# Nanobody substitutions against an FeS cluster biogenesis domain-containing protein

Target, FeS cluster biogenesis domain-containing protein (*Thermoactinomyces*): MEISDLAAGKLHWLLYQEQQSENHPLGVKIVSLTSGCNSPVYALEITETDPACEQENIKGIPFMWQAGEKEWIQGLKIDYDPVRRKFSLTHQHPPRMPDCPIA

Starting nanobody (VHH), with both chains numbered sequentially as shown: QVQLVESGGGLVQAGGSLRLSCAASRSDIKISTMGWYRQAPGKQRELVADISDDGRTNYADSVKGRFTIARDNAKNTAYLQMNSLKPEDTAVYYCNAEFKGINNPELWGQGTQVTVSS

In silico complex, binder last:
Amino acid sequence: MEISDLAAGKLHWLLYQEQQSENHPLGVKIVSLTSGCNSPVYALEITETDPACEQENIKGIPFMWQAGEKEWIQGLKIDYDPVRRKFSLTHQHPPRMPDCPIA
Amino acid sequence: QVQLVESGGGLVQAGGSLRLSCAASRSDIKISTMGWYRQAPGKQRELVADISDDGRTNYADSVKGRFTIARDNAKNTAYLQMNSLKPEDTAVYYCNAEFKGINNPELWGQGTQVTVSS
């Protein structure tokens, strides 16, 4: 998993702001969402660190994700567009997508 | 991984009713807004109804008074009750969920066909 300097700086600032009102340590949770046959979508959530999650510190940021989801997280690139004020999450070699037409 | 599971579509006579359901496959992620969009052949996808996690609702003018959206936050499930159906309601109905996250992620369902015969 890679993160740009712009995205890392923005996440540090957001974590600092949230930590002012919280008594427990915070991290960045990554959740993989599936839209069927399309590439996966990812959610970034600033929330309390959870010892049940897998974790990785990158550029000083404590990232975490649900155990067993490393395949969806590994190789993820996180960037930030300061003009649009939006994070982008992309995967250069996305994992195999689930079959969308069969339940 | 989280996905949306849709059900409840079908064929119905004009004036009839259908109830659509849309459930997220996990409850460990918070959803800010759930709703339905619809798309008829040759038309653009349009909002039908949505509901926020605090219960605020929005409806397209064309469905006000006929459709009701509701949400069960404990099940991460939304329901669209469609009454007094008209042939112009015929479309594919897509569930949409906006998840809580600093990147404002959203997910779409596969779509459910609703056909209203005259």

Every structure and every binding outcome on this page was computed; nothing was measured in the lab.

Trial 1. The substitution was N103->L in CDR3 of the binder. With it applied, contact with the target was predicted to weaken greatly, so the starting design stayed the baseline. The N103 side chain had hydrogen-bonded to the backbone of target Y42 and L44 and packed against L44 and L89. The model could not place L103 reliably. Leucine is close to asparagine in size but cannot hydrogen-bond through its side chain, which probably explains much of the loss.

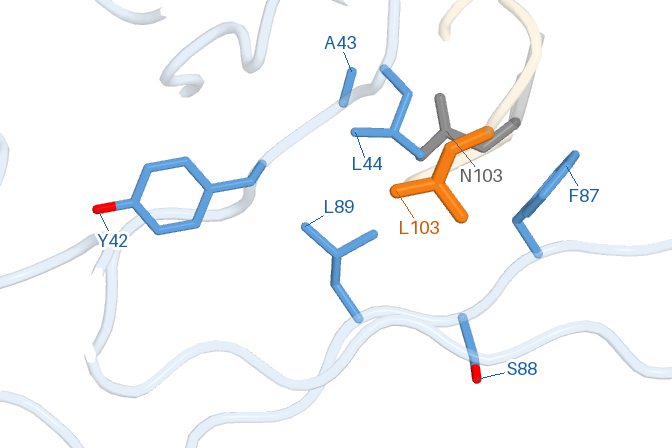
N103->L near target Y42, A43, L44, F87, S88 and L89, with the old side chain in gray, the new one in orange and the target's residues in blue. These views use one predicted model apiece and draw its polar contacts as dashes; some don't hold up in repeat predictions, and the text doesn't count them.

Trial 2. P105->L, also in CDR3, was tried next. Introduced into the binder, it was a predicted setback for binding, and the baseline was kept. P105 had touched only target A43, whereas L105 reached L33, V41, Y42 and A43. Binder R26 also gained contact with Q66, and I102 with L14. The longer list of contacts does not explain the result; one possibility is that the loop tolerated the larger, more flexible side chain poorly.

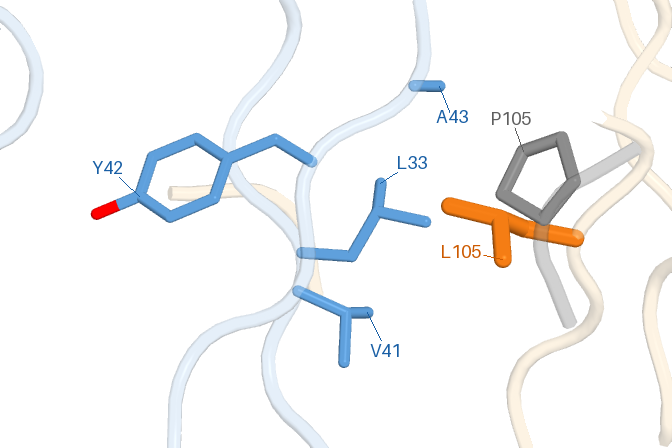
P105->L beside target L33, V41, Y42 and A43.

Trial 3. Two CDR3 substitutions were made together, F99->G and I102->G. For binding to the target, the pair was predicted to be very harmful, and the baseline did not change. F99 had packed on target L33. I102 had packed on L44, I46 and F87, and its backbone had paired with that of L44. Neither glycine was placed with confidence. Glycine has no side chain to cover these nonpolar residues, a likely reason for the drop, though the two losses cannot be separated.

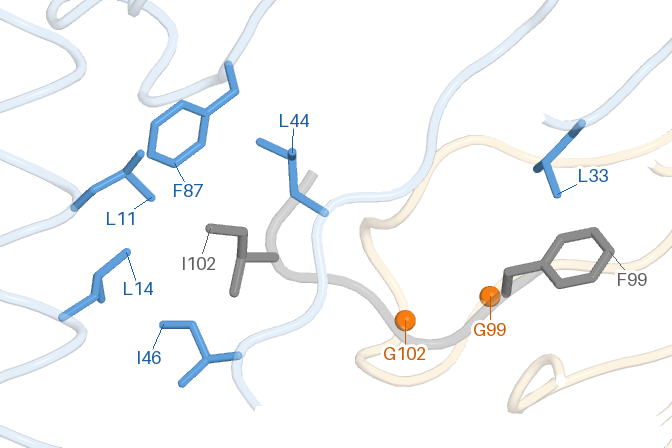
F99->G and I102->G laid onto the earlier design's pose, near target L11, L14, L33, L44, I46 and F87.

Trial 4. D28->E in CDR1 was combined with N103->L. Carrying both, the complex was predicted to be far less stable than the baseline, which was retained. D28 had formed a salt bridge with target K29; glutamate keeps the negative charge but is longer. Neither new side chain had a dependable position in the model. N103->L had failed by a similarly wide margin alone, so it may account for the result, and the effect of D28->E remains unknown.

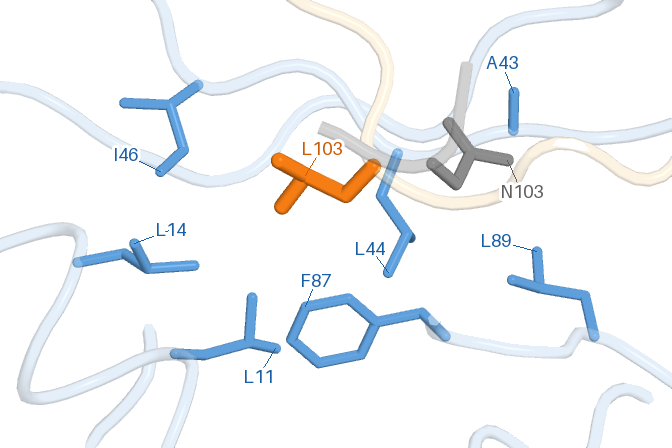
N103->L near target L11, L14, A43, L44, I46, F87 and L89.

Trial 5. K30->Q in CDR1 was paired with N103->S in CDR3. With both applied, contact with the target was predicted to weaken greatly, and the baseline stood. K30 had made only a marginal contact with target E45, while N103 held the backbone of Y42 and L44. The modelled positions of Q30 and S103 were both unreliable. Serine is polar but smaller than asparagine, so it may not have replaced those hydrogen bonds. The share due to K30->Q is unresolved.

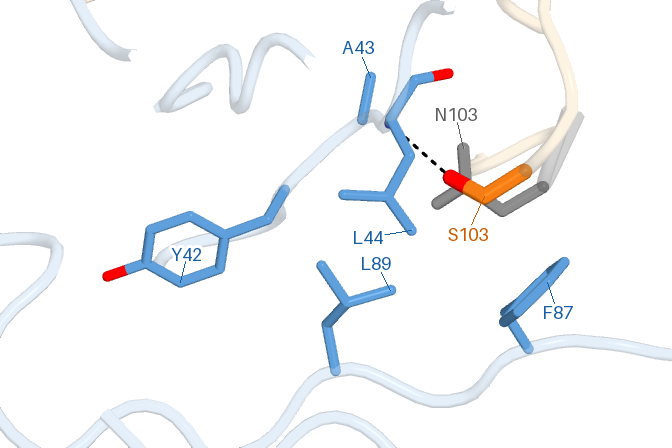
N103->S near target Y42, A43, L44, F87 and L89.

Trial 6. The substitutions were R26->W in CDR1 and G101->V in CDR3. Together they were a predicted setback for binding, and the baseline was not replaced. R26 had formed a salt bridge with target E69, but W26 found no lasting partner. V101 did gain packing on A43, L44 and E45, where G101 had made little contact. Binder Q1 lost its backbone hydrogen bond to E69 and its packing on W72. Losing the positive charge opposite E69 probably contributed, though the pair was not separated.

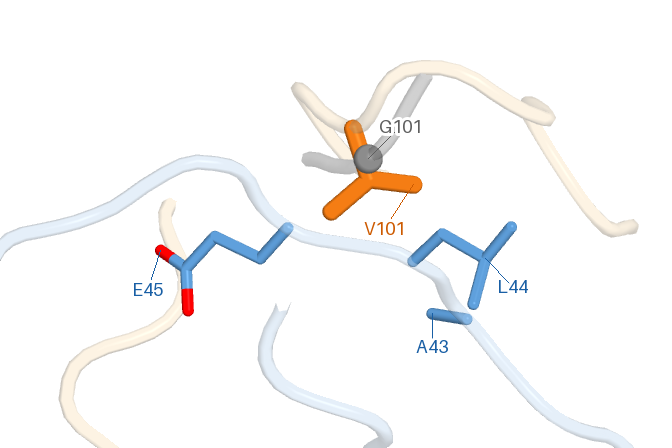
G101->V beside target A43, L44 and E45.

Trial 7. D28->Y was introduced alongside N103->L. For binding to the target, the combination was predicted to be very harmful, and the baseline carried on unchanged. Tyrosine at 28 gives up the negative charge that had faced target K29, and L103 again gives up the side-chain hydrogen bonds to Y42 and L44. Neither residue settled into a trustworthy position. As N103->L was so damaging alone, this trial says little about tyrosine at 28.

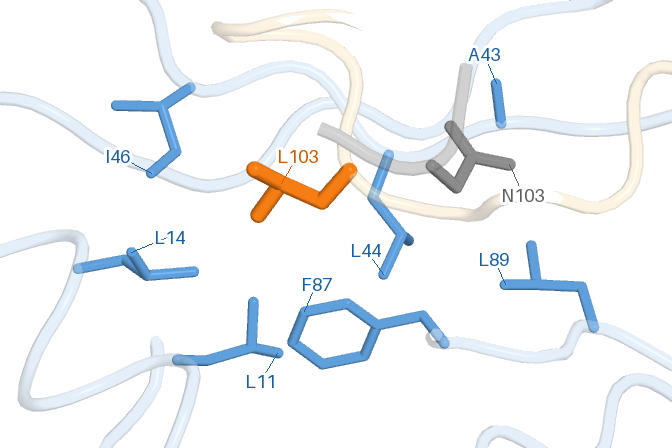
N103->L near target L11, L14, A43, L44, I46, F87 and L89.

Trial 8. I29->V in CDR1 was combined with D54->G in CDR2. Carrying both, the complex was predicted to be more stable than the baseline, and it became the new baseline. V29 kept the packing on target V31 that I29 had made, as expected of a slightly smaller nonpolar side chain. Residue 54 had no steady contact before or after. Elsewhere, the K30 backbone gained a hydrogen bond to E45, I102 reached L14 and P105 reached L33. Which substitution brought the gain is unknown.

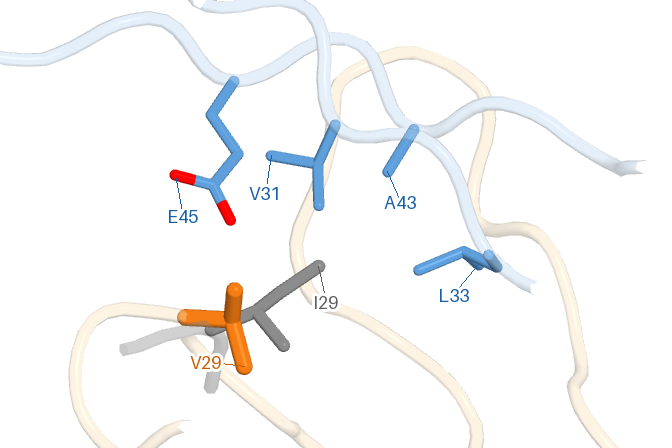
I29->V near target V31, L33, A43 and E45.

Trial 9. L107->M in CDR3 was the only change. With it applied, contact with the target was predicted to weaken, and the baseline from trial 8 was kept. L107 had packed on target L33, T34 and S35; M107 kept only T34. N103 gained contact with L89, but Q1 lost its packing on S32 and W72 and its backbone hydrogen bond to E69. Methionine's unbranched, more flexible side chain may have filled this spot less well.

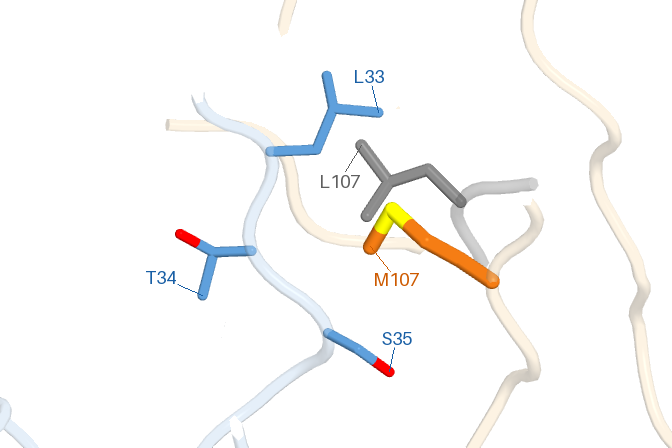
L107->M beside target L33, T34 and S35.

Trial 10. P105->N was added to the same L107->M. Introduced together, they were a large predicted setback for binding, and the baseline remained in place. P105 had by then packed on target L33, Y42 and A43, and L107 on L33, T34 and S35. Neither replacement was positioned with confidence. The drop was larger than for L107->M alone, which suggests that the polar asparagine at 105 added to the harm.

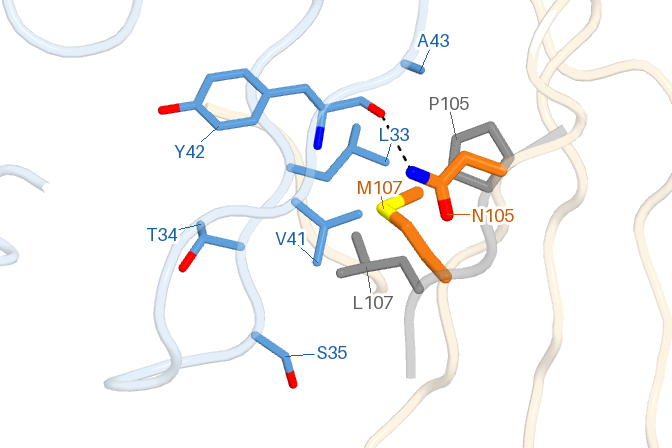
P105->N and L107->M near target L33, T34, S35, V41, Y42 and A43.

Trial 11. R26->G in CDR1 was paired with F99->I in CDR3. For binding to the target, the pair was predicted to be very harmful, so the baseline was left as it was. R26 had bridged to target E69 and hydrogen-bonded to Q66, despite lying close to the like-charged K29. G26 made no steady contact. I99 still packed on L33, but Q1 lost its contacts with S32, and Q3 its packing on T34. The missing arginine charge is a plausible cause, though not an isolated one.

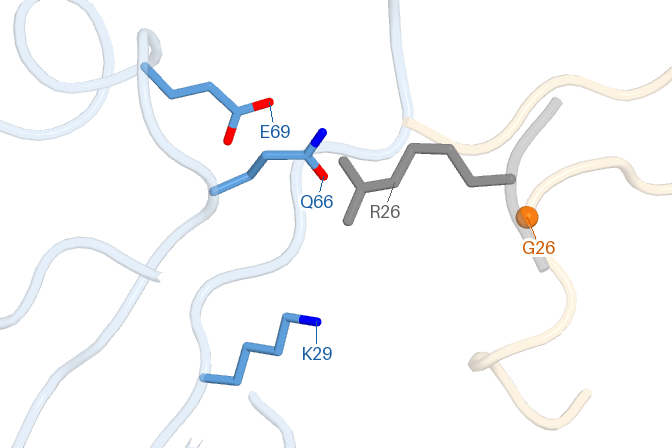
R26->G near target K29, Q66 and E69.

Trial 12. F99->V and L107->E were introduced together in CDR3. Carrying them, the complex was predicted to be far less stable than the baseline, which was kept. Both original side chains had packed on target L33, and L107 had also touched T34 and S35. The model was unsure where either new side chain sat. Glutamate brings a negative charge to a place that had held a nonpolar side chain, a likely part of the problem.

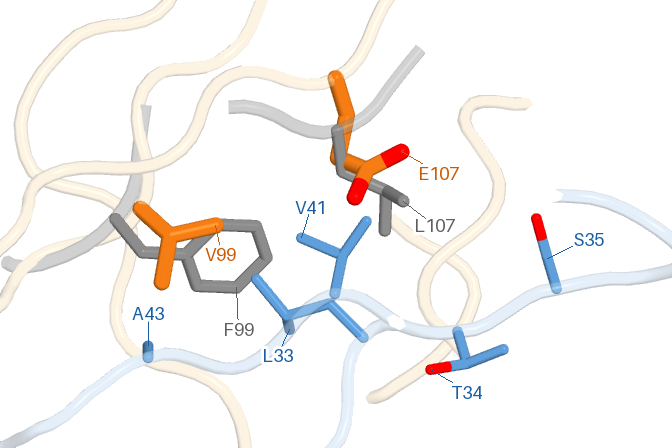
F99->V and L107->E near target L33, T34, S35, V41 and A43.

Trial 13. The substitutions were F99->I and G101->W. With both applied, contact with the target was predicted to weaken greatly, and the baseline held. F99 had packed on target L33, while G101 had lain at the edge of L44. Neither I99 nor W101 could be located reliably. Tryptophan is far bulkier than glycine and may not have fitted, but F99->I could also have contributed.

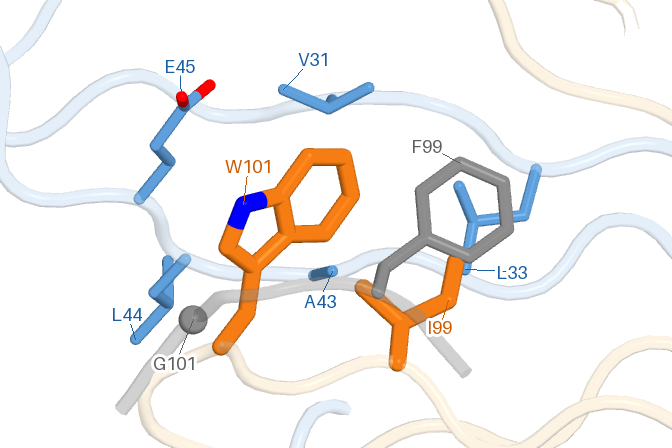
F99->I and G101->W near target V31, L33, A43, L44 and E45.

Trial 14. E106->Q and L107->I were made together in CDR3. They were a predicted improvement for binding, and the design carrying them became the baseline. Residue 106 stayed at the margin of target V41. I107 kept the packing on L33 and T34 but lost S35, while the neighboring W108 gained a backbone hydrogen bond to S35. K30 gained packing on E45, and Q3 lost T34. Isoleucine is as nonpolar as leucine, which fits the retained packing, but the two substitutions cannot be ranked.

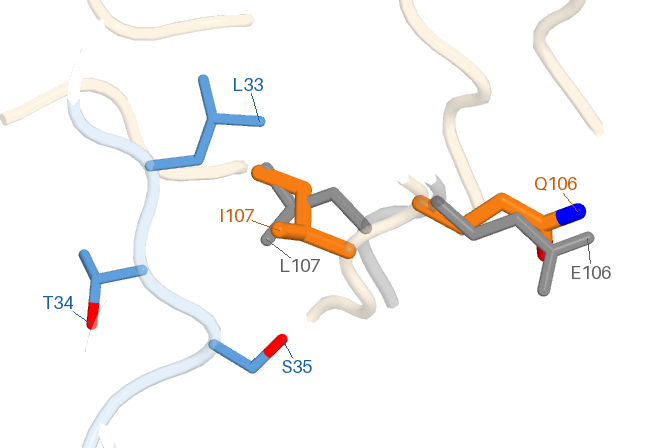
E106->Q and L107->I near target L33, T34 and S35.

Trial 15. N104->R in CDR3 was tried alone. For binding to the target, it was predicted to be beneficial, and it was carried into the baseline. Neither N104 nor R104 had a steady target contact, and I102 even lost its packing on L14. The contacts therefore do not explain the gain.

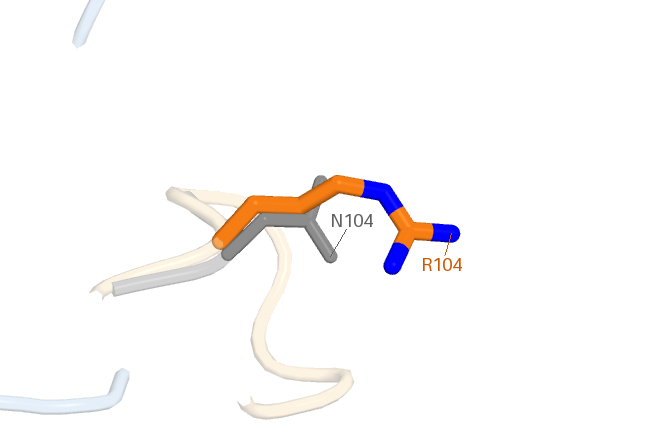
N104->R, with no target residue close enough to be drawn.

Trial 16. The substitution was P105->F. Carrying it, the complex was predicted to be far less stable than the baseline, which was kept. F105 still packed on target L33, Y42 and A43 and added V41; Q3 regained T34, and N103 touched A43. As with P105->L, more contacts did not bring a better prediction. The large aromatic ring may have been too bulky here.

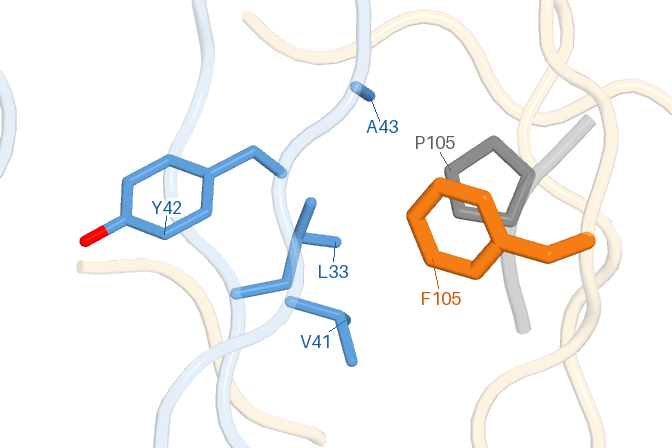
P105->F beside target L33, V41, Y42 and A43.

The best design was the one from trial 15, carrying I29->V, D54->G, N104->R, E106->Q and L107->I. It was predicted to bind far better than the start, with moderate confidence in its modelled interface.

Final design: QVQLVESGGGLVQAGGSLRLSCAASRSDVKISTMGWYRQAPGKQRELVADISDGGRTNYADSVKGRFTIARDNAKNTAYLQMNSLKPEDTAVYYCNAEFKGINRPQIWGQGTQVTVSS

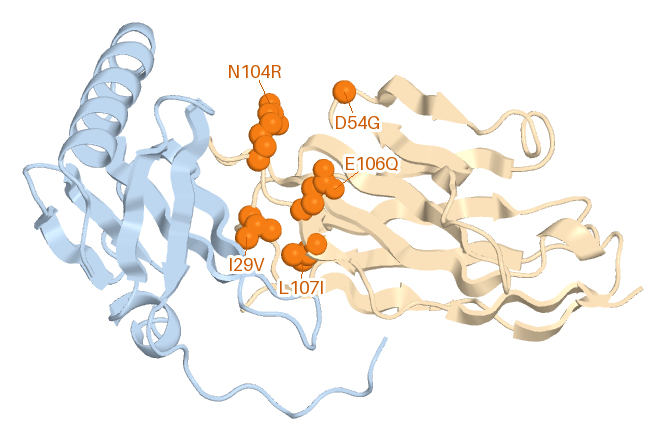
The whole final complex, with the target in pale blue, the binder in pale orange and the side chains that differ from the start as orange spheres.

## What this target wants from a binder

The predictions favor a CDR3 that covers the target's nonpolar strand residues while meeting the backbone beside them. Position 103 is the clearest case: asparagine bonds to the backbone of Y42 and L44, leucine failed alone, and serine failed in a pair. Position 105 favors compact proline, since leucine and phenylalanine each did worse alone despite touching more of the target. Position 107 favors a branched nonpolar side chain, leucine or isoleucine, over methionine; glutamate failed, though only in a pair.

F99 on L33, and I102 on L44, I46 and F87, look worth keeping, but their replacements were tested only in combinations. The same doubt applies to R26, which faces E69, and to G101, where valine and tryptophan both came in losing pairs. In CDR1, valine suits position 29 beside V31, and D28 offers a negative charge to K29, although no trial isolated it. At the framework end, Q1 and V2 line S32, L33 and T34, and were never varied.

The predictions advise against giving up polar groups that already have partners, and against judging a substitution by its number of contacts. N104->R is a reminder that a residue without steady contact can still change the prediction.